# Fitting an antibody to the strands and helices of a DUF433 protein

A glycine, with no side chain to cover its backbone, sits in a strand of the DUF433 domain-containing protein from Apibacter. That strand, the adjoining loops and a group of hydrophobic helical residues form the site for an antibody Fv.

Target sequence: MNIKIKEEYISTIIGYNGSALPLGKRNNEELIILAEIAHNSNSEMLKNFFEEFPSIEEIKEFKAQDFIQKVKNVRSTKKKSQS

Starting design: VH: QVQLVQSGAEVKKPGSSVKVSCKASGGTFSGYSIGWVRQAPGQGLEWVGSVSVPLGLTNYARKFQGRVTITADKSSNIAYMELTSLRFEDTAVYYCARGKSDFFIPKGKRPSFYFDVWGQGTTVTVSS VL: QSALTQPPSASGSPGQSVTISCTGTYNDLKDLYGVSWYQQHAGKVPKLMIFEVSKRPSGVPDRFSGSKSGNTASLTVSGLQAEDEADYYCSSLVLSTARLVFGGGTKLTVL

The predicted pose of the binder on its target:
């Protein structure tokens, strides 16, 4: 799943998750955090930044995929001789 | 003529928690941010954190991350700061302040954030 | 190791001008964003004097002015008066952390 910000907001700066980056420079993990905040606060302003605002179910699926990828990345960074 | 009125002084033991309130009168928090700034005796101003009321977003100073919770209730015009696991060095006057910022920053503009209205301060003393 | 460095003190005689500096010490403060200045008299709450580098709130006299060059912002108080004796704090937003930071403060004495 690929989270997209509306074109008119890619340069919009919002401070959250320990940084104040333009939305177009945020990775998918950070955009999912923003979507979670929007759900929890029921903020129509935050929801309006997304081309297609992700459902709670889509957020859960993304987080499951992200956890799996992080487990793979940790194993690959243990610095092994190439097999 | 917006005024911010804070709750009264607190004396707390180490390891306990404190929750300070900040009520707007003569105006509202909606459309603004509420920040908390503390000042230890004889020391300077230190930003603790802020909440953007329109966006529902919070930001905390690194040293308070995990120990502080800042909230705002639009309907009552009351904001709160709760600080847990209190230490002797948390002894300070805690100010709430109304913040102004650009929530939507066009390409090429620079963000800003500043406090235009300040509460009277709440003294929190941590002692055994 | 304050992120914003101010001189601890400054002084001037009535009618003179004094300038207080505020310098970013970290890489992500090389171009200060939206610098503001606060005045605090002894025992009083802070008061906003300058915002967005050089703008004055309503009710702040025009003898208070702000400017910035690179990683250094300046507050200039011209026509110094006795009531200007106070502590002055700069603040700036750190974009890389979404933090607001204050300088260590400058005690301004009117001689």
């Amino acid at each position: 799943m690929n989270i997209k910000i509306k074109e008119e907001y890619i340069s919009t700066i919002i401070g959250y998750n320990g940084s104040a980056l333009p939305l177009g420079k945020r990775n998918n993990e950070e955009l999912i955090i923003l979507a979670e905040i929007a759900h929890n606060s029921n903020s129509e302003m935050l929801k309006n930044f997304f081309e297609e605002f992700p459902s709670i179910e889509e957020i859960k699926e993304f987080k499951a995929q992200d956890f799996i990828q992080k487990v793979k990345n940790v194993r690959s960074t243990k610095k092994k001789s190439q097999s | 003529q917006v005024q911010l009125v804070q709750s009264g002084a607190e004396v707390k033991k180490p390891g306990s928690s404190v929750k300070v309130s900040c009520k707007a009168s003569g105006g509202t928090f909606s459309g603004y941010s509420i920040g908390w700034v503390r000042q230890a005796p004889g020391q300077g101003l230190e930003w603790v954190g802020s909440v953007s009321v329109p966006l529902g977003l919070t930001n905390y100073a690194r040293k308070f991350q995990g120990r502080v919770t800042i909230t705002a209730d639009k309907s009552s015009n009351i904001a709160y700061m709760e600080l847990t696991s209190l230490r002797f060095e948390d002894t300070a006057v805690y100010y709430c302040a109304r913040g102004k910022s650009d929530f939507f920053i066009p390409k090429g503009k620079r963000p800003s954030f500043y406090f235009d209205v300040w509460g009277q301060g709440t003294t929190v003393t941590v002692s055994s | 190791q304050s992120a914003l460095t101010q001189p601890p003190s400054a002084s001037g005689s009535p009618g003179q001008s004094v300038t207080i500096s505020c310098t970013g010490t970290y890489n992500d403060l090389k171009d200060l964003y939206g610098v503001s200045w606060y005045q605090q008299h002894a025992g009083k709450v802070p008061k906003l004097m300058i915002f967005e580098v050089s703008k004055r709130p309503s009710g702040v006299p025009d003898r208070f002015s702000g400017s910035k060059s690179g990683n250094t912002a300046s507050l200039t108080v011209s026509g110094l008066q006795a009531e200007d004796e106070a502590d002055y704090y700069c603040s700036s937003l750190v974009l890389s952390t979404a933090r607001l930071v204050f300088g260590g403060g400058t005690k301004l004495t009117v001689l």

All structures and effects on binding here are computed rather than measured. Numbering is sequential along each chain; H: and L: mark the antibody's heavy and light chains, and target residues have no prefix.

At the start, CDR-H2 covers the helical residues, with H:Leu55 against Met45 and Leu46 and H:Leu57 against Ile37 and Leu46, while H:Asn59 hydrogen-bonds to the Gly15 backbone. CDR-H3 lies around Ile13 and reaches Phe49. CDR-L3 meets Gly15, Ser19 and Ala20.

## The heavy-chain loops

The first variant combines H:Leu57Trp and L:Ser96Ile. In silico, its affinity falls far below that of the starting design. H:Leu57 rests on Ile37 and Leu46, and L:Ser96 grazes Gly18 and Ser19, but the variant cannot be placed reliably. Tryptophan may be too bulky for the helical surface, although either replacement could be responsible.

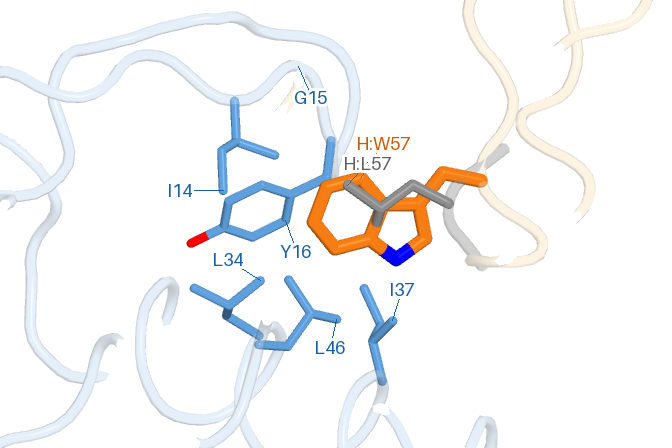
H:Leu57Trp beside Ile14, Tyr16, Ile37 and Leu46, with the old side chain gray, the new one orange and target residues blue. Each close-up shows one of several predicted models, with close polar atoms joined by dashes; the text follows the consensus of the predictions, so the two can differ.

Adding H:Asn59Gln alone is predicted to make binding much weaker. Asparagine bonds to the Gly15 backbone, whereas glutamine yields no dependable structure. Its extra methylene may carry the amide past that partner in this setting.

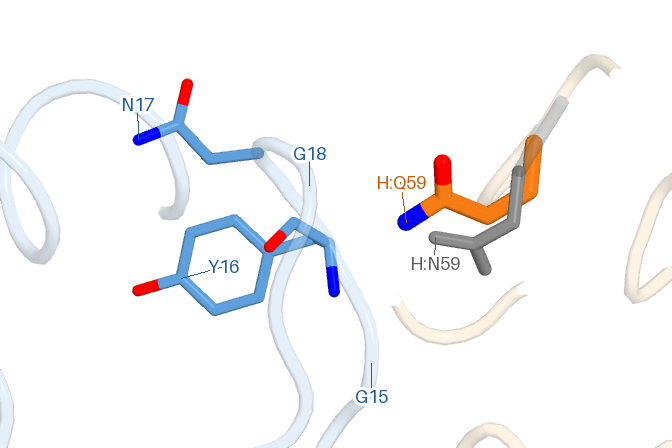
H:Asn59Gln beside Gly15, Tyr16, Asn17 and Gly18.

Under H:Ile105Thr, the interface is expected to become weaker. Isoleucine lies against Ile13, and the threonine variant's placement is uncertain. A hydroxyl plausibly suits this hydrophobic neighbor less well than hydrocarbon does. The starting sequence remains the working design.

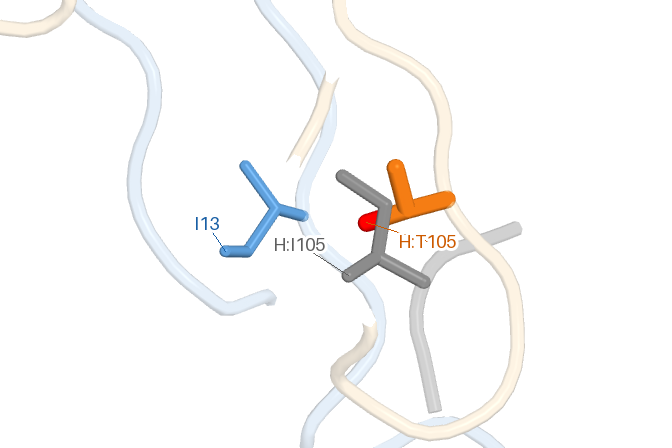
H:Ile105Thr beside Ile13.

For predicted binding, H:Phe104Leu is beneficial. Phenylalanine contacts Tyr9, Thr12 and Phe49; leucine keeps the latter two and exchanges Tyr9 for Ile14, suggesting that a smaller hydrophobic group settles better between strand and helix. Elsewhere, H:Leu55 gains a backbone hydrogen bond to Ser41, and L:Leu95 loses one with Ala20. This variant becomes the working design.

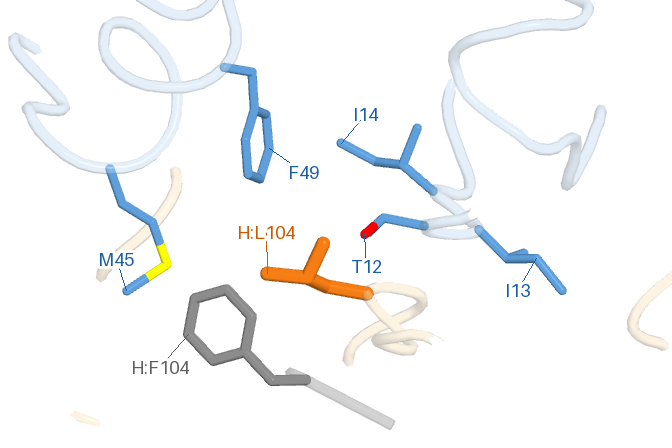
H:Phe104Leu near Thr12, Ile14 and Phe49, with the old binder laid onto the new pose.

## Along the strand and around the turn

The next variant carries H:Asn59Gln, H:Ile105Val, L:Leu29Val and L:Ala98Tyr. Its computed affinity improves over the working design, and all four replacements are kept. H:Gln59 trades the bond to Gly15 for bonds to the Gly18 and Ser19 backbones, and lies against Tyr16 and Gly18. Where alanine met Gly15 and Ser19, L:Tyr98 spans Ile13, Gly15 and Ala20, a surface that should suit a flat ring. Beside it, L:Thr97 gains contact with Ser19 and L:Arg99 with Gly18.

H:Val105 loses isoleucine's packing and backbone bond with Ile13, and position L:29 has no lasting contact before or after. No single replacement can take the credit, but the glutamine that fares badly alone is now accommodated, so its value appears to depend on its neighbors.

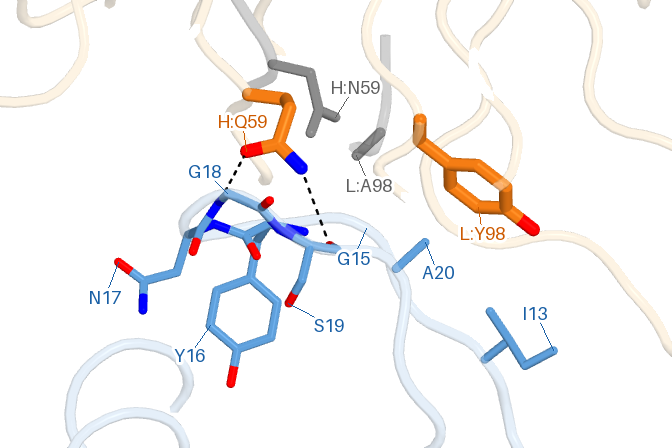
H:Asn59Gln and L:Ala98Tyr near Ile13, Gly15, Tyr16, Gly18, Ser19 and Ala20.

Adding L:Ser96Thr and L:Tyr98Lys is expected to weaken binding greatly. In the working design, L:Ser96 pairs backbone to backbone with Ala20, and L:Tyr98 covers Ile13, Gly15 and Ala20. No trustworthy complex emerges for the variant. A charged, flexible lysine may substitute poorly for the ring, though threonine's branch could also disturb the loop.

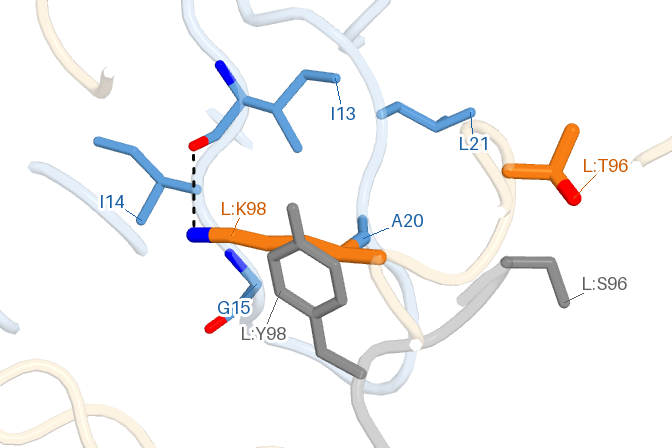
L:Tyr98Lys and L:Ser96Thr with Ile13, Gly15, Ala20 and Leu21.

Under H:Lys107Pro, the modelled interface becomes neither clearly stronger nor weaker. The lysine has no persistent contact at this stage, and proline only brushes Thr12, so little seems to be at stake. Lysine stays.

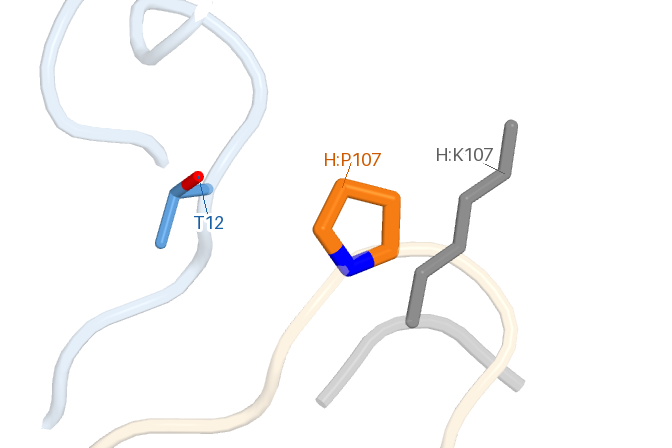
H:Lys107Pro beside Thr12.

As far as predicted binding goes, L:Leu95Tyr is highly detrimental. Leucine just reaches Ala20, and tyrosine only skims Ile13 and Ala20. These slight contacts do not explain so large a loss.

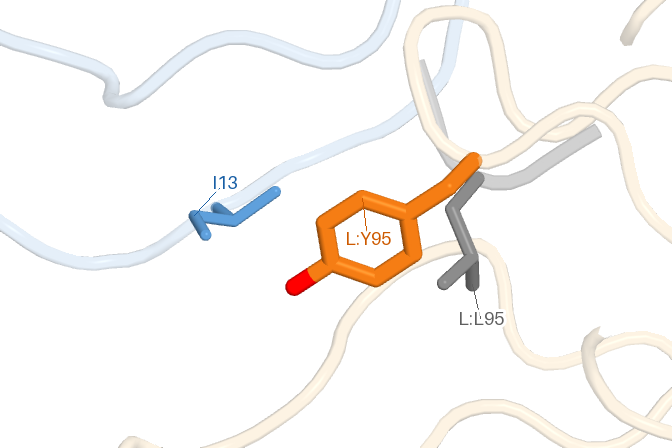
L:Leu95Tyr beside Ile13.

With L:Tyr98Lys and L:Arg99His, computed affinity declines sharply. The replacements remove the ring over Ile13, Gly15 and Ala20 and the arginine against Gly18, leaving the binding geometry unresolved. Both variants containing L:Lys98 fare badly, which casts suspicion on it, although neither isolates it.

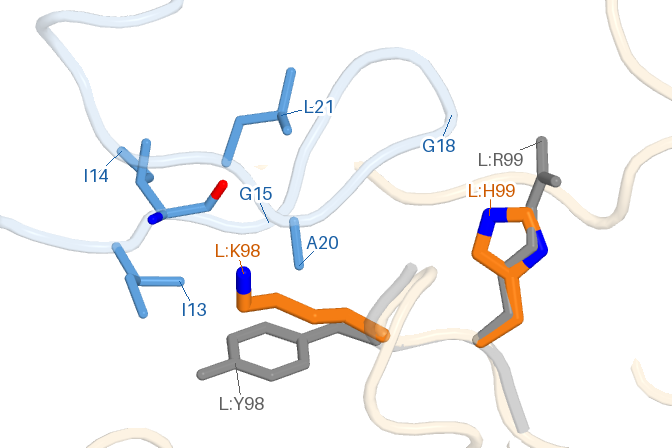
L:Tyr98Lys and L:Arg99His near Ile13, Gly15, Gly18 and Ala20, with the variant laid onto the earlier design's pose.

## Where the strand meets the helices

Adding H:Gly56Tyr, H:Thr58Leu, H:Phe103Tyr and L:Arg99Gln is predicted to make binding far weaker. Beforehand, H:Gly56 grazes Ile37 and Ser41, and H:Thr58 skims Gly15 through Asn17. H:Phe103 both covers Gly15 and bonds to its backbone, while L:Arg99 rests on Gly18. With four changes and no reliable structure, the cause remains open.

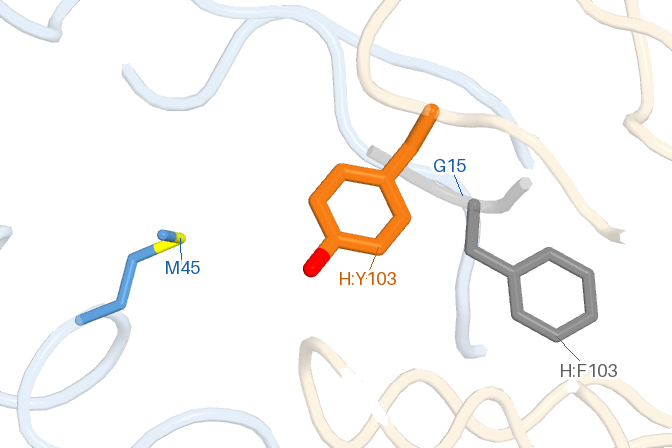
H:Phe103Tyr near Gly15 and Met45, with the variant laid onto the earlier design's pose.

Under H:Gly56Tyr and L:Ser96Val, the interface is expected to weaken severely. What becomes of glycine's light contact with Ile37 and Ser41, or serine's backbone bond with Ala20, is unclear because the variant has no settled placement. Both replacements add bulk where the loops may need small residues to hold their shape.

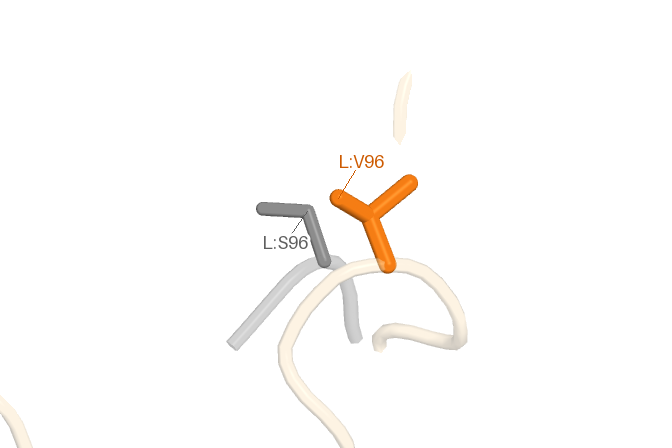
L:Ser96Val, with no target residue close enough to be drawn.

For modelled binding, H:Ile34Val with H:Leu104Val is beneficial, and both enter the working design. Position H:34, in CDR-H1, makes no sustained target contact with either side chain. H:Leu104 by now touches Ile14, Met45 and Phe49; valine retains Ile14 and Phe49. This fits a preference for a compact hydrophobic group, but an indirect contribution from H:Val34 is also possible.

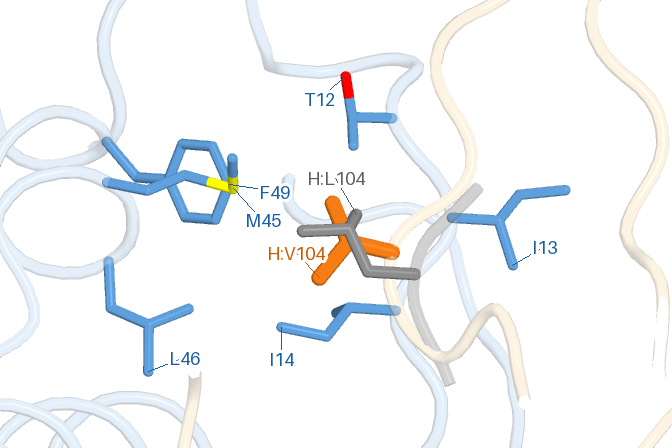
H:Leu104Val near Ile14, Met45 and Phe49.

In silico, the H:Phe103Asn variant's affinity drops steeply relative to the working design. Asparagine preserves the backbone hydrogen bond with Gly15 but loses phenylalanine's packing there. The bond alone appears insufficient: glycine leaves room for a broad ring to approach the strand, and a small polar amide cannot cover the same surface.

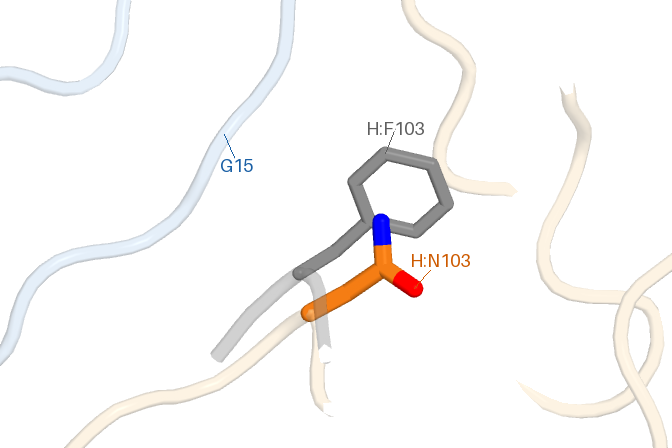
H:Phe103Asn beside Gly15.

Adding H:Thr58Gly should make little difference to predicted binding. Both residues only skim Gly15, Tyr16 and Asn17, suggesting that the side chain contributes little. Neighboring H:Leu57 loses contact with Leu46 at no evident cost. The working design keeps threonine.

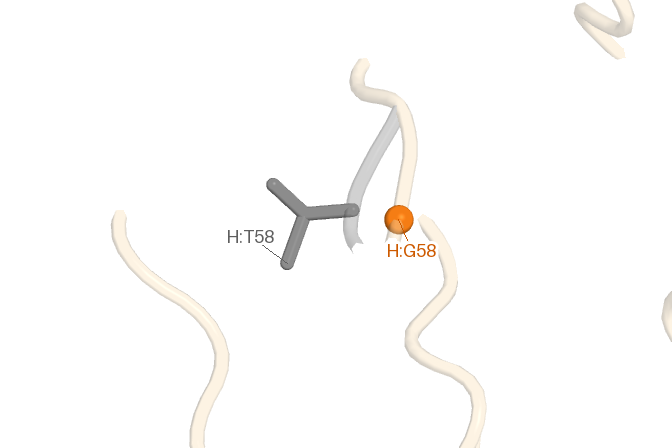
H:Thr58Gly, with no target residue near enough to be drawn.

Under H:Leu57Pro, the modelled interface becomes much weaker. Leucine now bridges strand residues Ile14 and Tyr16 and helical residues Ile37 and Leu46, whereas the proline variant cannot be positioned with confidence. Proline probably lacks the reach, and its constrained backbone may distort CDR-H2.

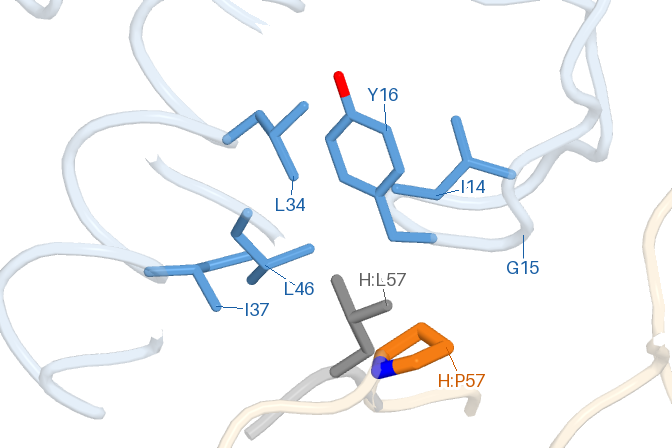
H:Leu57Pro near Ile14, Tyr16, Ile37 and Leu46, with the variant laid onto the earlier design's pose.

## The strand's flanking loops

The combination of H:Gln59Ser, H:Val105Gln, H:Pro106Asn and H:Lys107Thr is strongly detrimental to predicted binding. In the working design, H:Gln59 bonds to Gly18 and Ser19, H:Val105 now pairs with the Ile13 backbone, H:Pro106 brushes Thr12, and H:Lys107 has come to rest on Ser11. The variant gives no dependable complex. Serine may be too short to reach the turn, and losing proline may loosen CDR-H3, but these effects cannot be separated.

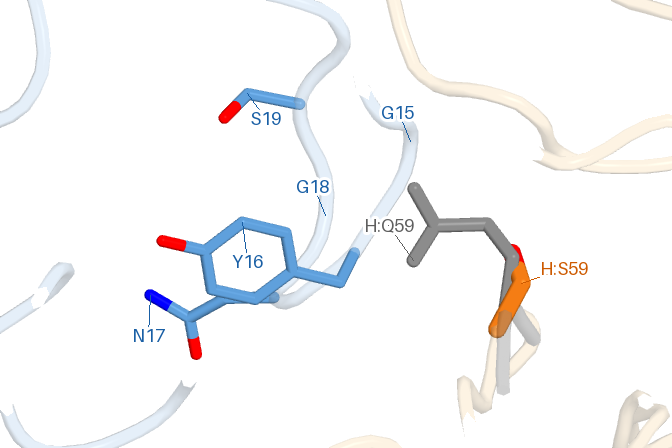
H:Gln59Ser near Tyr16, Gly18 and Ser19.

With H:Val105Ile and L:Tyr98Ala, which restore two starting residues, computed affinity falls far below that of the working design. Isoleucine keeps the backbone bond with Ile13 and adds packing against it. Alanine retains Gly15 but loses Ile13 and Ala20. The contacts point to the missing ring as the likelier cause, without proving it.

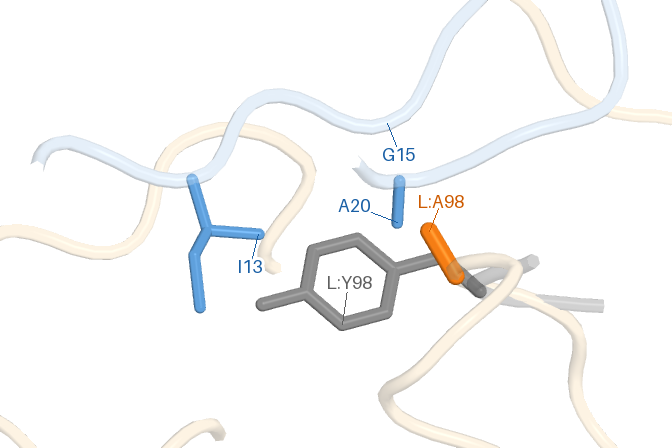
L:Tyr98Ala beside Ile13, Gly15 and Ala20.

Adding L:Thr97Tyr is expected to leave binding about the same. Threonine sits against Gly18 and Ser19, while tyrosine only grazes these and Ala20. H:Gln59 gains contact with Gly15, perhaps in compensation. The replacement is not carried forward.

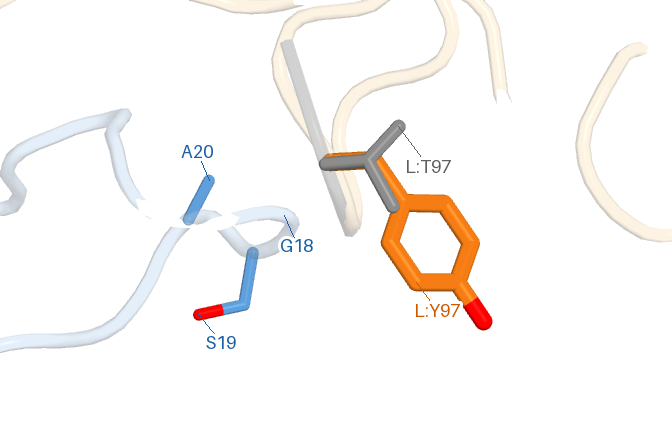
L:Thr97Tyr beside Gly18, Ser19 and Ala20.

## The interface as a whole

The best design carries H:Ile34Val, H:Asn59Gln, H:Phe104Val, H:Ile105Val, L:Leu29Val and L:Ala98Tyr. It is predicted to bind far better than the starting design, through a confidently modelled interface.

Final design: VH: QVQLVQSGAEVKKPGSSVKVSCKASGGTFSGYSVGWVRQAPGQGLEWVGSVSVPLGLTQYARKFQGRVTITADKSSNIAYMELTSLRFEDTAVYYCARGKSDFVVPKGKRPSFYFDVWGQGTTVTVSS VL: QSALTQPPSASGSPGQSVTISCTGTYNDVKDLYGVSWYQQHAGKVPKLMIFEVSKRPSGVPDRFSGSKSGNTASLTVSGLQAEDEADYYCSSLVLSTYRLVFGGGTKLTVL

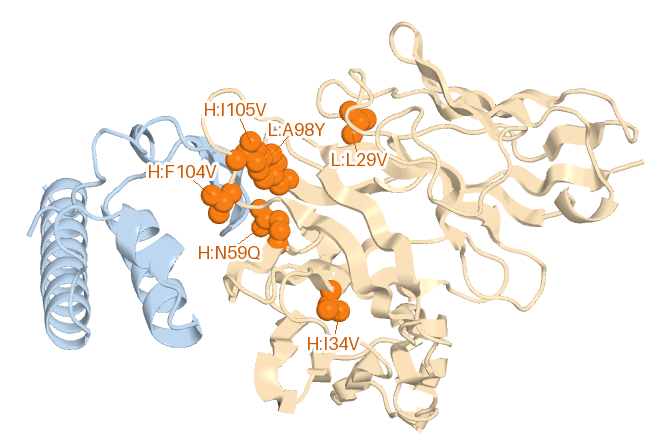
The whole final complex, with the target pale blue, the binder pale orange and side chains that differ from the start as orange spheres.

The predictions favor a binder that both hydrogen-bonds to the target's backbone and covers it. Main-chain bonds join H:Val105 to Ile13, H:Phe103 to Gly15 and L:Ser96 to Ala20, while aromatic residues at H:103 and L:98 cover the surface around Gly15. Toward the helices, the favored side chains are aliphatic: leucines at H:55 and H:57, and a compact group at H:104 against Ile14 and Phe49. Glutamine at H:59 bonds to Gly18 and Ser19, but is favored only alongside other replacements.

Positions H:58, H:107 and L:97 each tolerate the replacement tried there alone. The predictions disfavor stripping the ring from H:103, or placing proline at H:57, a polar residue at H:105 or tyrosine at L:95. With less certainty, because these changes come in combinations, they also argue against removing the ring at L:98 or adding bulk at H:56, H:57 and L:96.